Interviewer: How does a binder grip a site that mixes aromatic and aliphatic side chains, which favor burial, with polar groups that need partners once water is displaced? That is the problem posed by aminodeoxychorismate synthase component 2 from Bacteroidota.

The target sequence is: MKILVIDNFDSFTYNLVHYIEHITGVKPDVKRNNEIKAAEAGDYDKICISPGPGLPSEAGITKEVIRLWAPQKSMLGVCLGHQSLAEVFGGTLKNLDTVMHGVSRTVRVLKADMLFANIPERFEAGRYHSWVIDNPGILEVIAEDDDKNIMAVKHPQFNVYGVQFHPESIMTPEGMNIMSNWILKT

The starting minibinder, 92 residues long, is: SRKKLNEAEKKDILEVMTKIKEEIEAAGKDITIEEALEKYYKIVTGKGLTDDAAFIANLMFEQVLIAIAKGEFKPLSDEEIEAEIDEVDEAN

A model of the two together, with the target as the first chain:
């Protein structure tokens, strides 16, 4: 199993790297969104798209990688990566009235899915964002917060998931289990 | 399990955490999480930490962000930072 992490210039990308290495025993490759061509992501079985500053249009090759490889590769988009999935698949984003930076909030699982295997229906998760998905496009909503903001999505056909919260945060106690579900169960 | 930090890695984390502490103190009580994250990113990328050191520093810094978000930030002394490096390294 060969895993790529697309780093969108995020301070905490190496927390994702350590989680993946803990689960698989193998360090994933890490490439910044301006360090490779989208075609090169095809060398990998699974692609994790990191958080990052700004909007999906500013995230280098990220949206091109999704368009090109989502039909064939397992993907997980985190925060900015989750938002990038939405934009590729017909969705839109909206700015929150209240910025969620450095806070823990409850996430509620809406639908049974292997991503949430053995995860409590309600769990605490770390939030670091001012944008959320407004219209999910063709993506299926599988979790939300108490304000009905979308917290997790999946593609109805492809093995592609997004989460708005940070599984790599110390504020997300189930985060390692969610990452393990993505790598091992989906 | 993860390889424990060597002394050079611990020294580098101490330097990073001391510098971010100073930057947060200089910015004052009105610093936002976004501002603190931006300062931290510049400090860590400027330092060039090993992957293991970056992981431990990130855990320590996220505790700082949580404290800022709660209005409970209390800067640690250098000695307290050194002790925390050892504790977080051992626990992880």
């Amino acid at each position: 199993m060969k895993i790529l992490v697309i780093d969108n210039f995020d301070s905490f990308t190496y927390n994702l790297v350590h989680y993946i290495e803990h689960i698989t025993g193998v360090k994933p490759d890490v490439k910044r969104n301006n360090e490779i061509k989208a075609a090169e992501a095809g060398d990998y079985d699974k692609i994790c798209i990191s958080p990052g500053p700004g909007l999906p249009s500013e995230a280098g090759i990220t949206k091109e990688v999704i368009r090109l490889w989502a039909p064939q590769k397992s993907m997980l988009g985190v925060c900015l990566g989750h938002q990038s999935l939405a934009e590729v698949f017909g969705g839109t984003l909206k700015n929150l009235d209240t910025v969620m930076h450095g806070v823990s909030r409850t996430v509620r699982v809406l639908k049974a899915d292997m991503l949430f295997a053995n995860i409590p229906e309600r769990f605490e998760a770390g939030r670091y964002h001012s944008w959320v998905i407004d219209n999910p496009g063709i993506l299926e909503v599988i979790a939300e917060d108490d304000d009905k903001n979308i917290m997790a999505v999946k593609h109805p056909q492809f093995n592609v998931y997004g989460v708005q919260f940070h599984p790599e945060s110390i504020m997300t106690p189930e985060g390692m289990n969610i990452m393990s579900n993505w790598i091992l169960k989906t | 399990s993860r390889k424990k930090l060597n002394e050079a890695e611990k020294k580098d984390i101490l330097e990073v955490m001391t510098k971010i502490k100073e930057e947060i103190e200089a910015a004052g009580k009105d610093i936002t999480i976004e501002e603190a994250l931006e300062k931290y990113y510049k400090i860590v990328t400027g330092k060039g930490l090993t992957d293991d050191a970056a992981f431990i520093a990130n855990l320590m810094f996220e505790q700082v962000l949580i404290a800022i978000a709660k209005g409970e930030f209390k800067p640690l002394s250098d000695e307290e930072i050194e002790a925390e490096i050892d504790e977080v390294d051992e626990a992880n």

Designer: Mostly through its second and third helices. All structures and binding effects here are computed, not measured. Each round is compared with the reference, the best design so far.

Interviewer: In the binder's second helix, I33 rests against target H101 and Y128, and Y41 against F9, D10 and S11. In its third, E62 hydrogen-bonds to target Y128, S169 and the I170 backbone. How does I33Q/Y41L/E62H change affinity?

Designer: Probably lowers it sharply. No reliable bound structure emerges. Three interface positions change together, so none can be singled out.

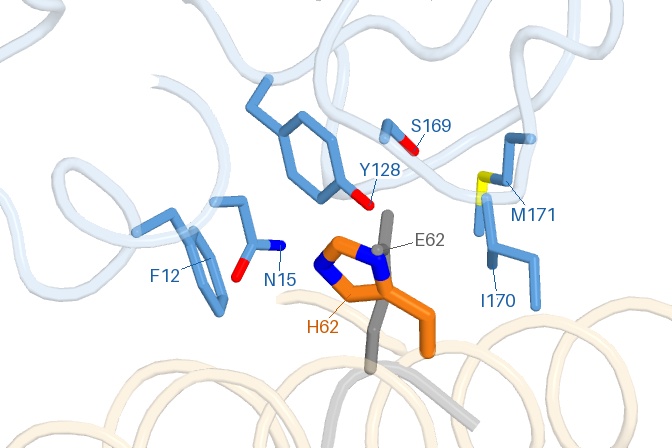
E62H near target Y128, S169 and I170, with the old side chain gray, the new one orange and target residues blue. Here and below, any dashes link polar atoms that lie close in one sampled model; the discussion ignores those that don't recur across predictions.

Interviewer: Binder E34 grazes target H101, F61 lies against F12, and I66 against I170 and M171. Is E34L/F61S/I66E expected to keep, gain or lose binding?

Designer: Likely to lose a great deal, with no dependable docking. Polar side chains replacing two hydrophobic contacts could explain it, though neither is tested alone.

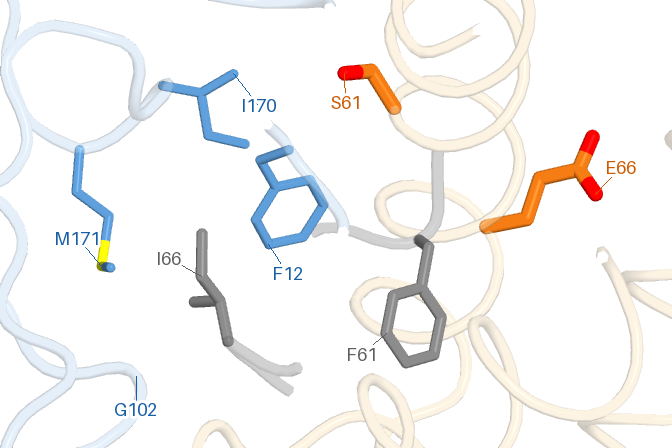
I66E and F61S, laid onto the earlier design's pose, near target F12, I170 and M171.

Interviewer: E62M alone replaces the binder's hydrogen-bonding glutamate. Determine whether binding rises.

Designer: No, predicted binding falls steeply, and the placement becomes uncertain. Methionine has similar reach but no carboxylate, suggesting that the bonds to target Y128, S169 and I170 matter more than filling space.

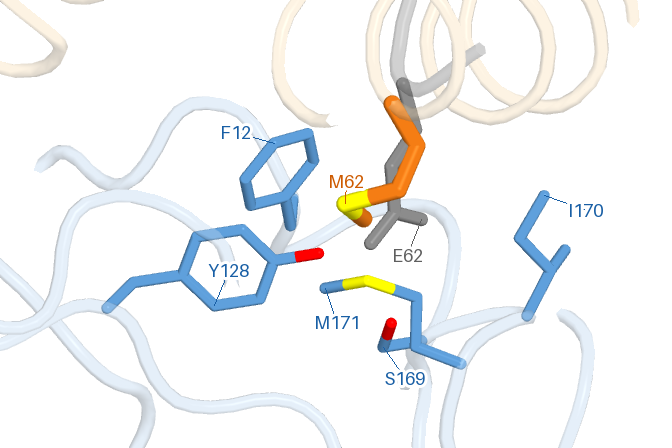
E62M near target Y128, S169 and I170.

Interviewer: Next door, binder Q63 only brushes target I170. Where does Q63Y stand?

Designer: Far ahead in predicted binding, and it becomes the reference. The tyrosine settles against I170, and binder Y40 gains contact with target S11. The ring probably covers isoleucine's hydrophobic surface better than an amide does.

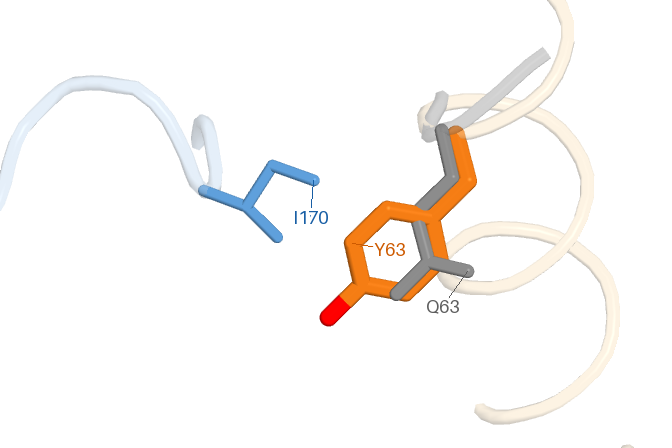
Q63Y beside target I170.

Interviewer: Binder L59, also in the third helix, skims target N15 and I170. How does L59F change affinity?

Designer: Probably lowers it, so leucine stays. The phenylalanine does lie against I170, and the contacts don't explain the loss.

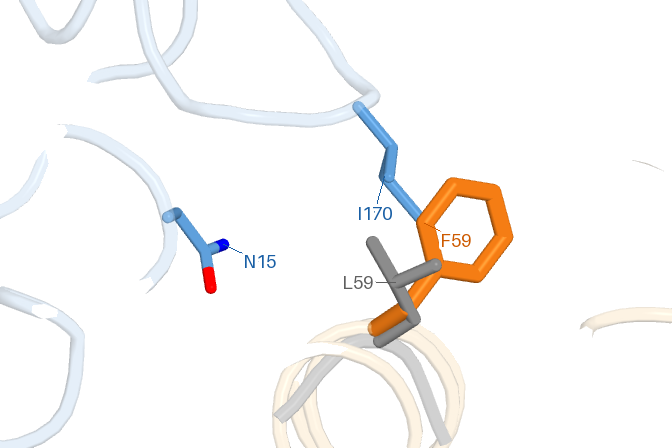
L59F near target N15 and I170.

Interviewer: Earlier in that helix, binder D51 touches target Y14 and forms a salt bridge with K27, while A54 hardly reaches Y14. A83, in the fourth helix, makes no lasting contact. Should D51S/A54I/A83K keep, gain or lose binding?

Designer: Likely to gain, and all three carry forward. S51 hydrogen-bonds to K27, I54 presses against Y14, and K83 stays off the target. A larger hydrophobic group on the tyrosine ring may help, but the credit cannot be divided.

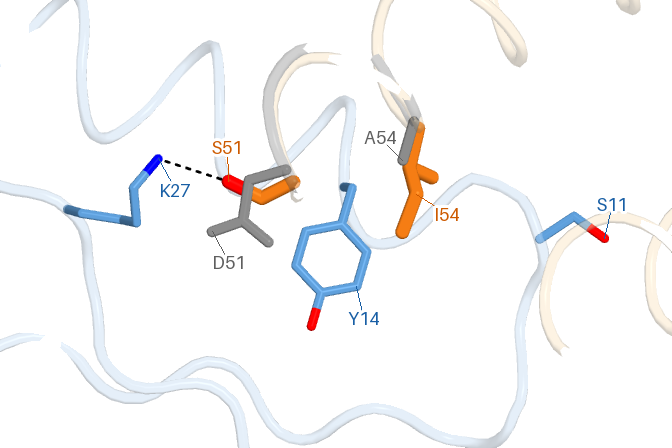
D51S and A54I near target Y14 and K27.

Interviewer: Binder K29, in a loop, has no persistent target contact. In the second helix, L37 meets target F12 and Y40 meets S11. Does binding rise after K29P/L37M/Y40H?

Designer: No, it is predicted to fall heavily, with no trustworthy complex. Proline might strain the loop, or histidine might cover S11 less well.

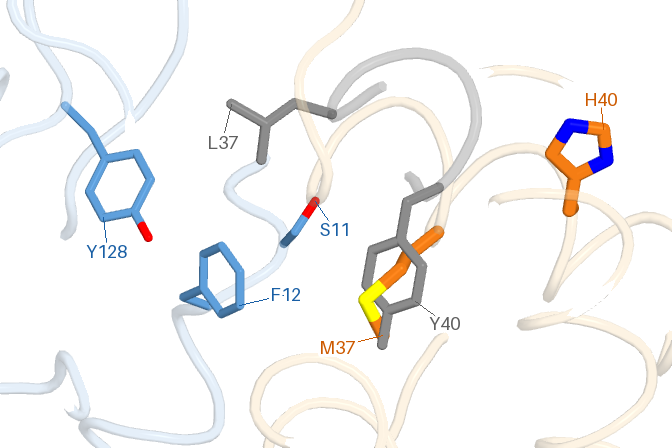
Y40H and L37M, laid onto the earlier design's pose, near target S11, F12 and Y128.

Interviewer: Binder R2, near the amino terminus, touches target H18. M17, in the first helix, has no regular contact, and Y40 still meets S11. Where does R2L/M17L/Y40H stand?

Designer: Far behind the reference in the predictions, again without a settled binding mode. Y40H is common to this round and the previous one, which makes it a suspect without proving the case.

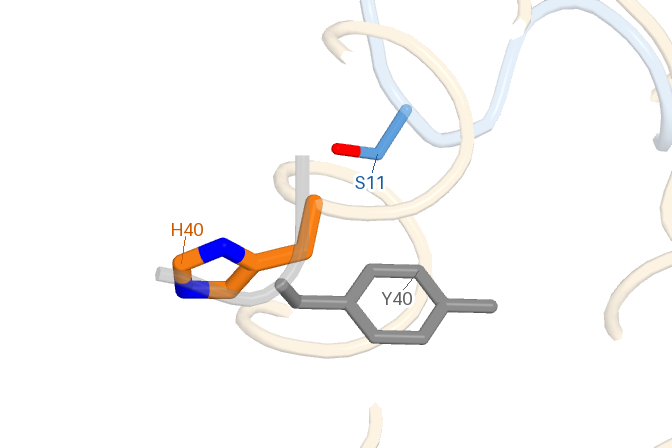
Y40H, laid onto the earlier design's pose, beside target S11.

Interviewer: Binder I66 spans target I170 and M171. What does I66V do to affinity?

Designer: Probably lowers it. Valine, one carbon smaller, keeps M171 but loses I170. The position seems to need enough hydrophobic reach for both.

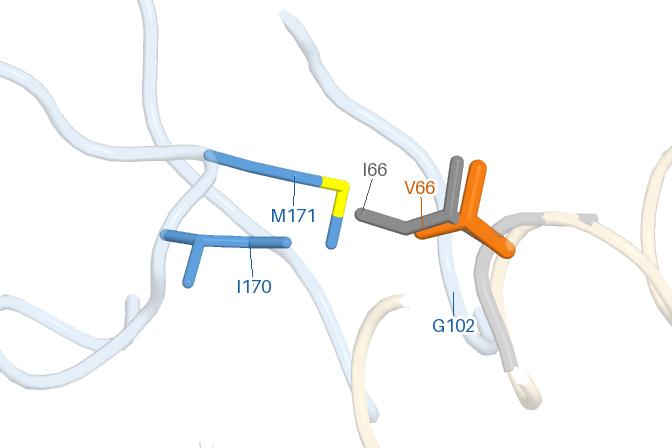
I66V near target G102, I170 and M171.

Interviewer: Binder E34 and L59 make only glancing contacts, with target H101 and with N15 and I170 respectively, while L37 lies on F12. Is E34V/L37F/L59A expected to keep, gain or lose binding?

Designer: Likely to lose much of it, and no convincing arrangement appears. A rigid ring at 37 could crowd the interface, or alanine could leave a gap, but neither is isolated.

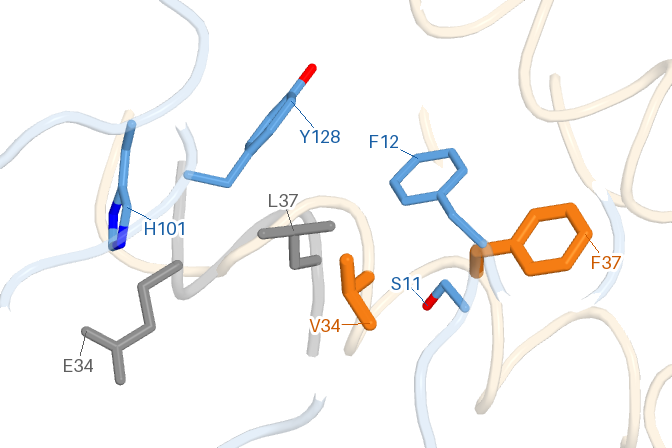
E34V and L37F, laid onto the earlier design's pose, near target F12, H101 and Y128.

Interviewer: E34R/S51N/Y63V reverses the binder's charge near target H101, and replaces the serine bonded to K27 and the tyrosine on I170. Determine whether binding rises.

Designer: No, computed binding drops sharply and the docking is unreliable. Losing the ring that helped at 63 is a plausible cause, though the other replacements may contribute.

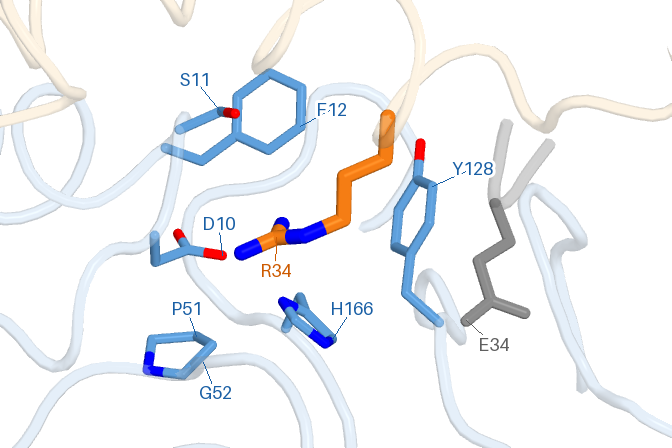
E34R, laid onto the earlier design's pose, near target D10, F12, Y128 and H166.

Interviewer: Binder R2 touches target H18, L37 touches F12, and F73, in a loop, has no lasting contact. Where does R2L/L37M/F73Y stand?

Designer: Ahead in predicted binding, and it becomes the reference. M37 now rests on target Y128, while L2 and Y73 make no sustained contact. Flexible methionine may suit that aromatic surface, though it isn't tested alone. Since R2L and L37M are tolerated here, suspicion of Y40H in the earlier rounds grows.

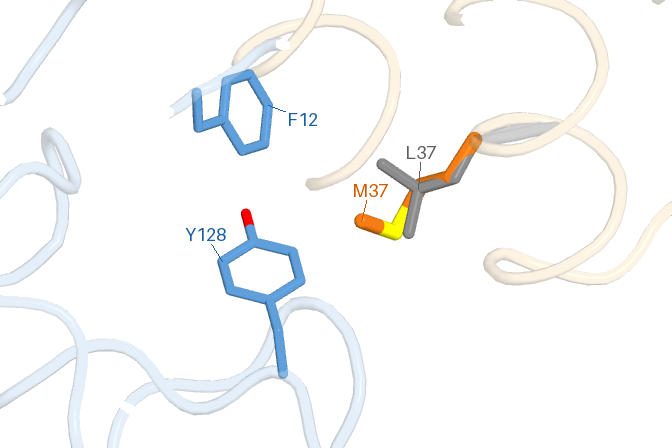
L37M near target F12 and Y128.

Interviewer: Binder Y41 covers target F9, D10 and S11. How does Y41H change affinity?

Designer: Probably lowers it. Histidine retains only F9, so the smaller ring seems unable to span that stretch.

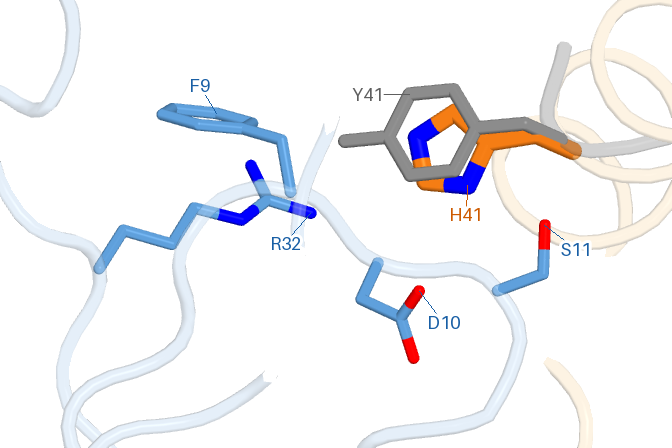
Y41H near target F9, D10, S11 and R32.

Interviewer: Binder N6 sits in a loop with no consistent target contact. Should N6T keep, gain or lose binding?

Designer: Likely to keep it about the same, and the reference stands. Threonine also stays off the target, which probably explains the indifference.

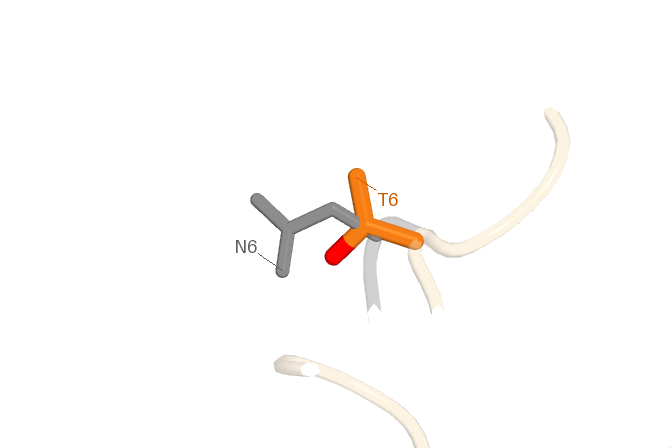
N6T, with no target residue close enough to be drawn.

Interviewer: Binder E62 retains its three hydrogen-bond partners and also lies against target F12. Does binding rise after E62W?

Designer: No, it is predicted to fall drastically, leaving no credible bound structure. Like methionine and histidine, tryptophan lacks the carboxylate that these partners appear to need.

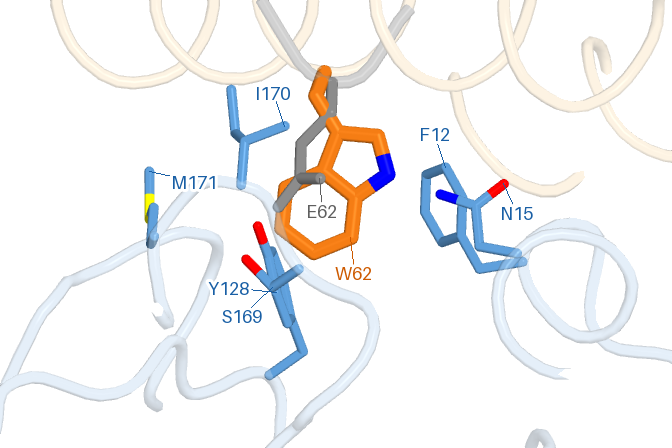
E62W near target F12, Y128, S169 and I170.

Interviewer: Which design comes out best overall?

Designer: The one carrying R2L/L37M/D51S/A54I/Q63Y/F73Y/A83K, predicted to bind far better than the start, with a confidently modelled interface: SLKKLNEAEKKDILEVMTKIKEEIEAAGKDITIEEAMEKYYKIVTGKGLTSDAIFIANLMFEYVLIAIAKGEYKPLSDEEIEKEIDEVDEAN

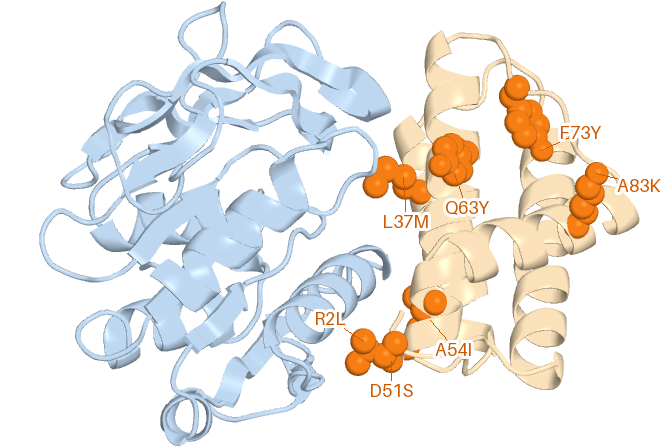
The whole final complex, with the target pale blue, the binder pale orange and side chains that differ from the start as orange spheres.

Interviewer: What does this target want from a binder?

Designer: The predictions favor glutamate at binder position 62, bonded to target Y128, S169 and the I170 backbone, with hydrophobic cover around it: tyrosine at 63 on I170, isoleucine at 66 across I170 and M171, and F61 and L65 on F12. Binder N58, never varied, adds hydrogen bonds to target N15 and the S11 backbone.

They also favor tyrosine at binder 41, and probably 40, over the target's F9 to S11 stretch. With less certainty, they support methionine at 37 on target Y128, isoleucine at 54 on Y14, and serine at 51 by K27. They argue against removing the carboxylate at 62, shrinking 41 or 66, and placing phenylalanine at 59.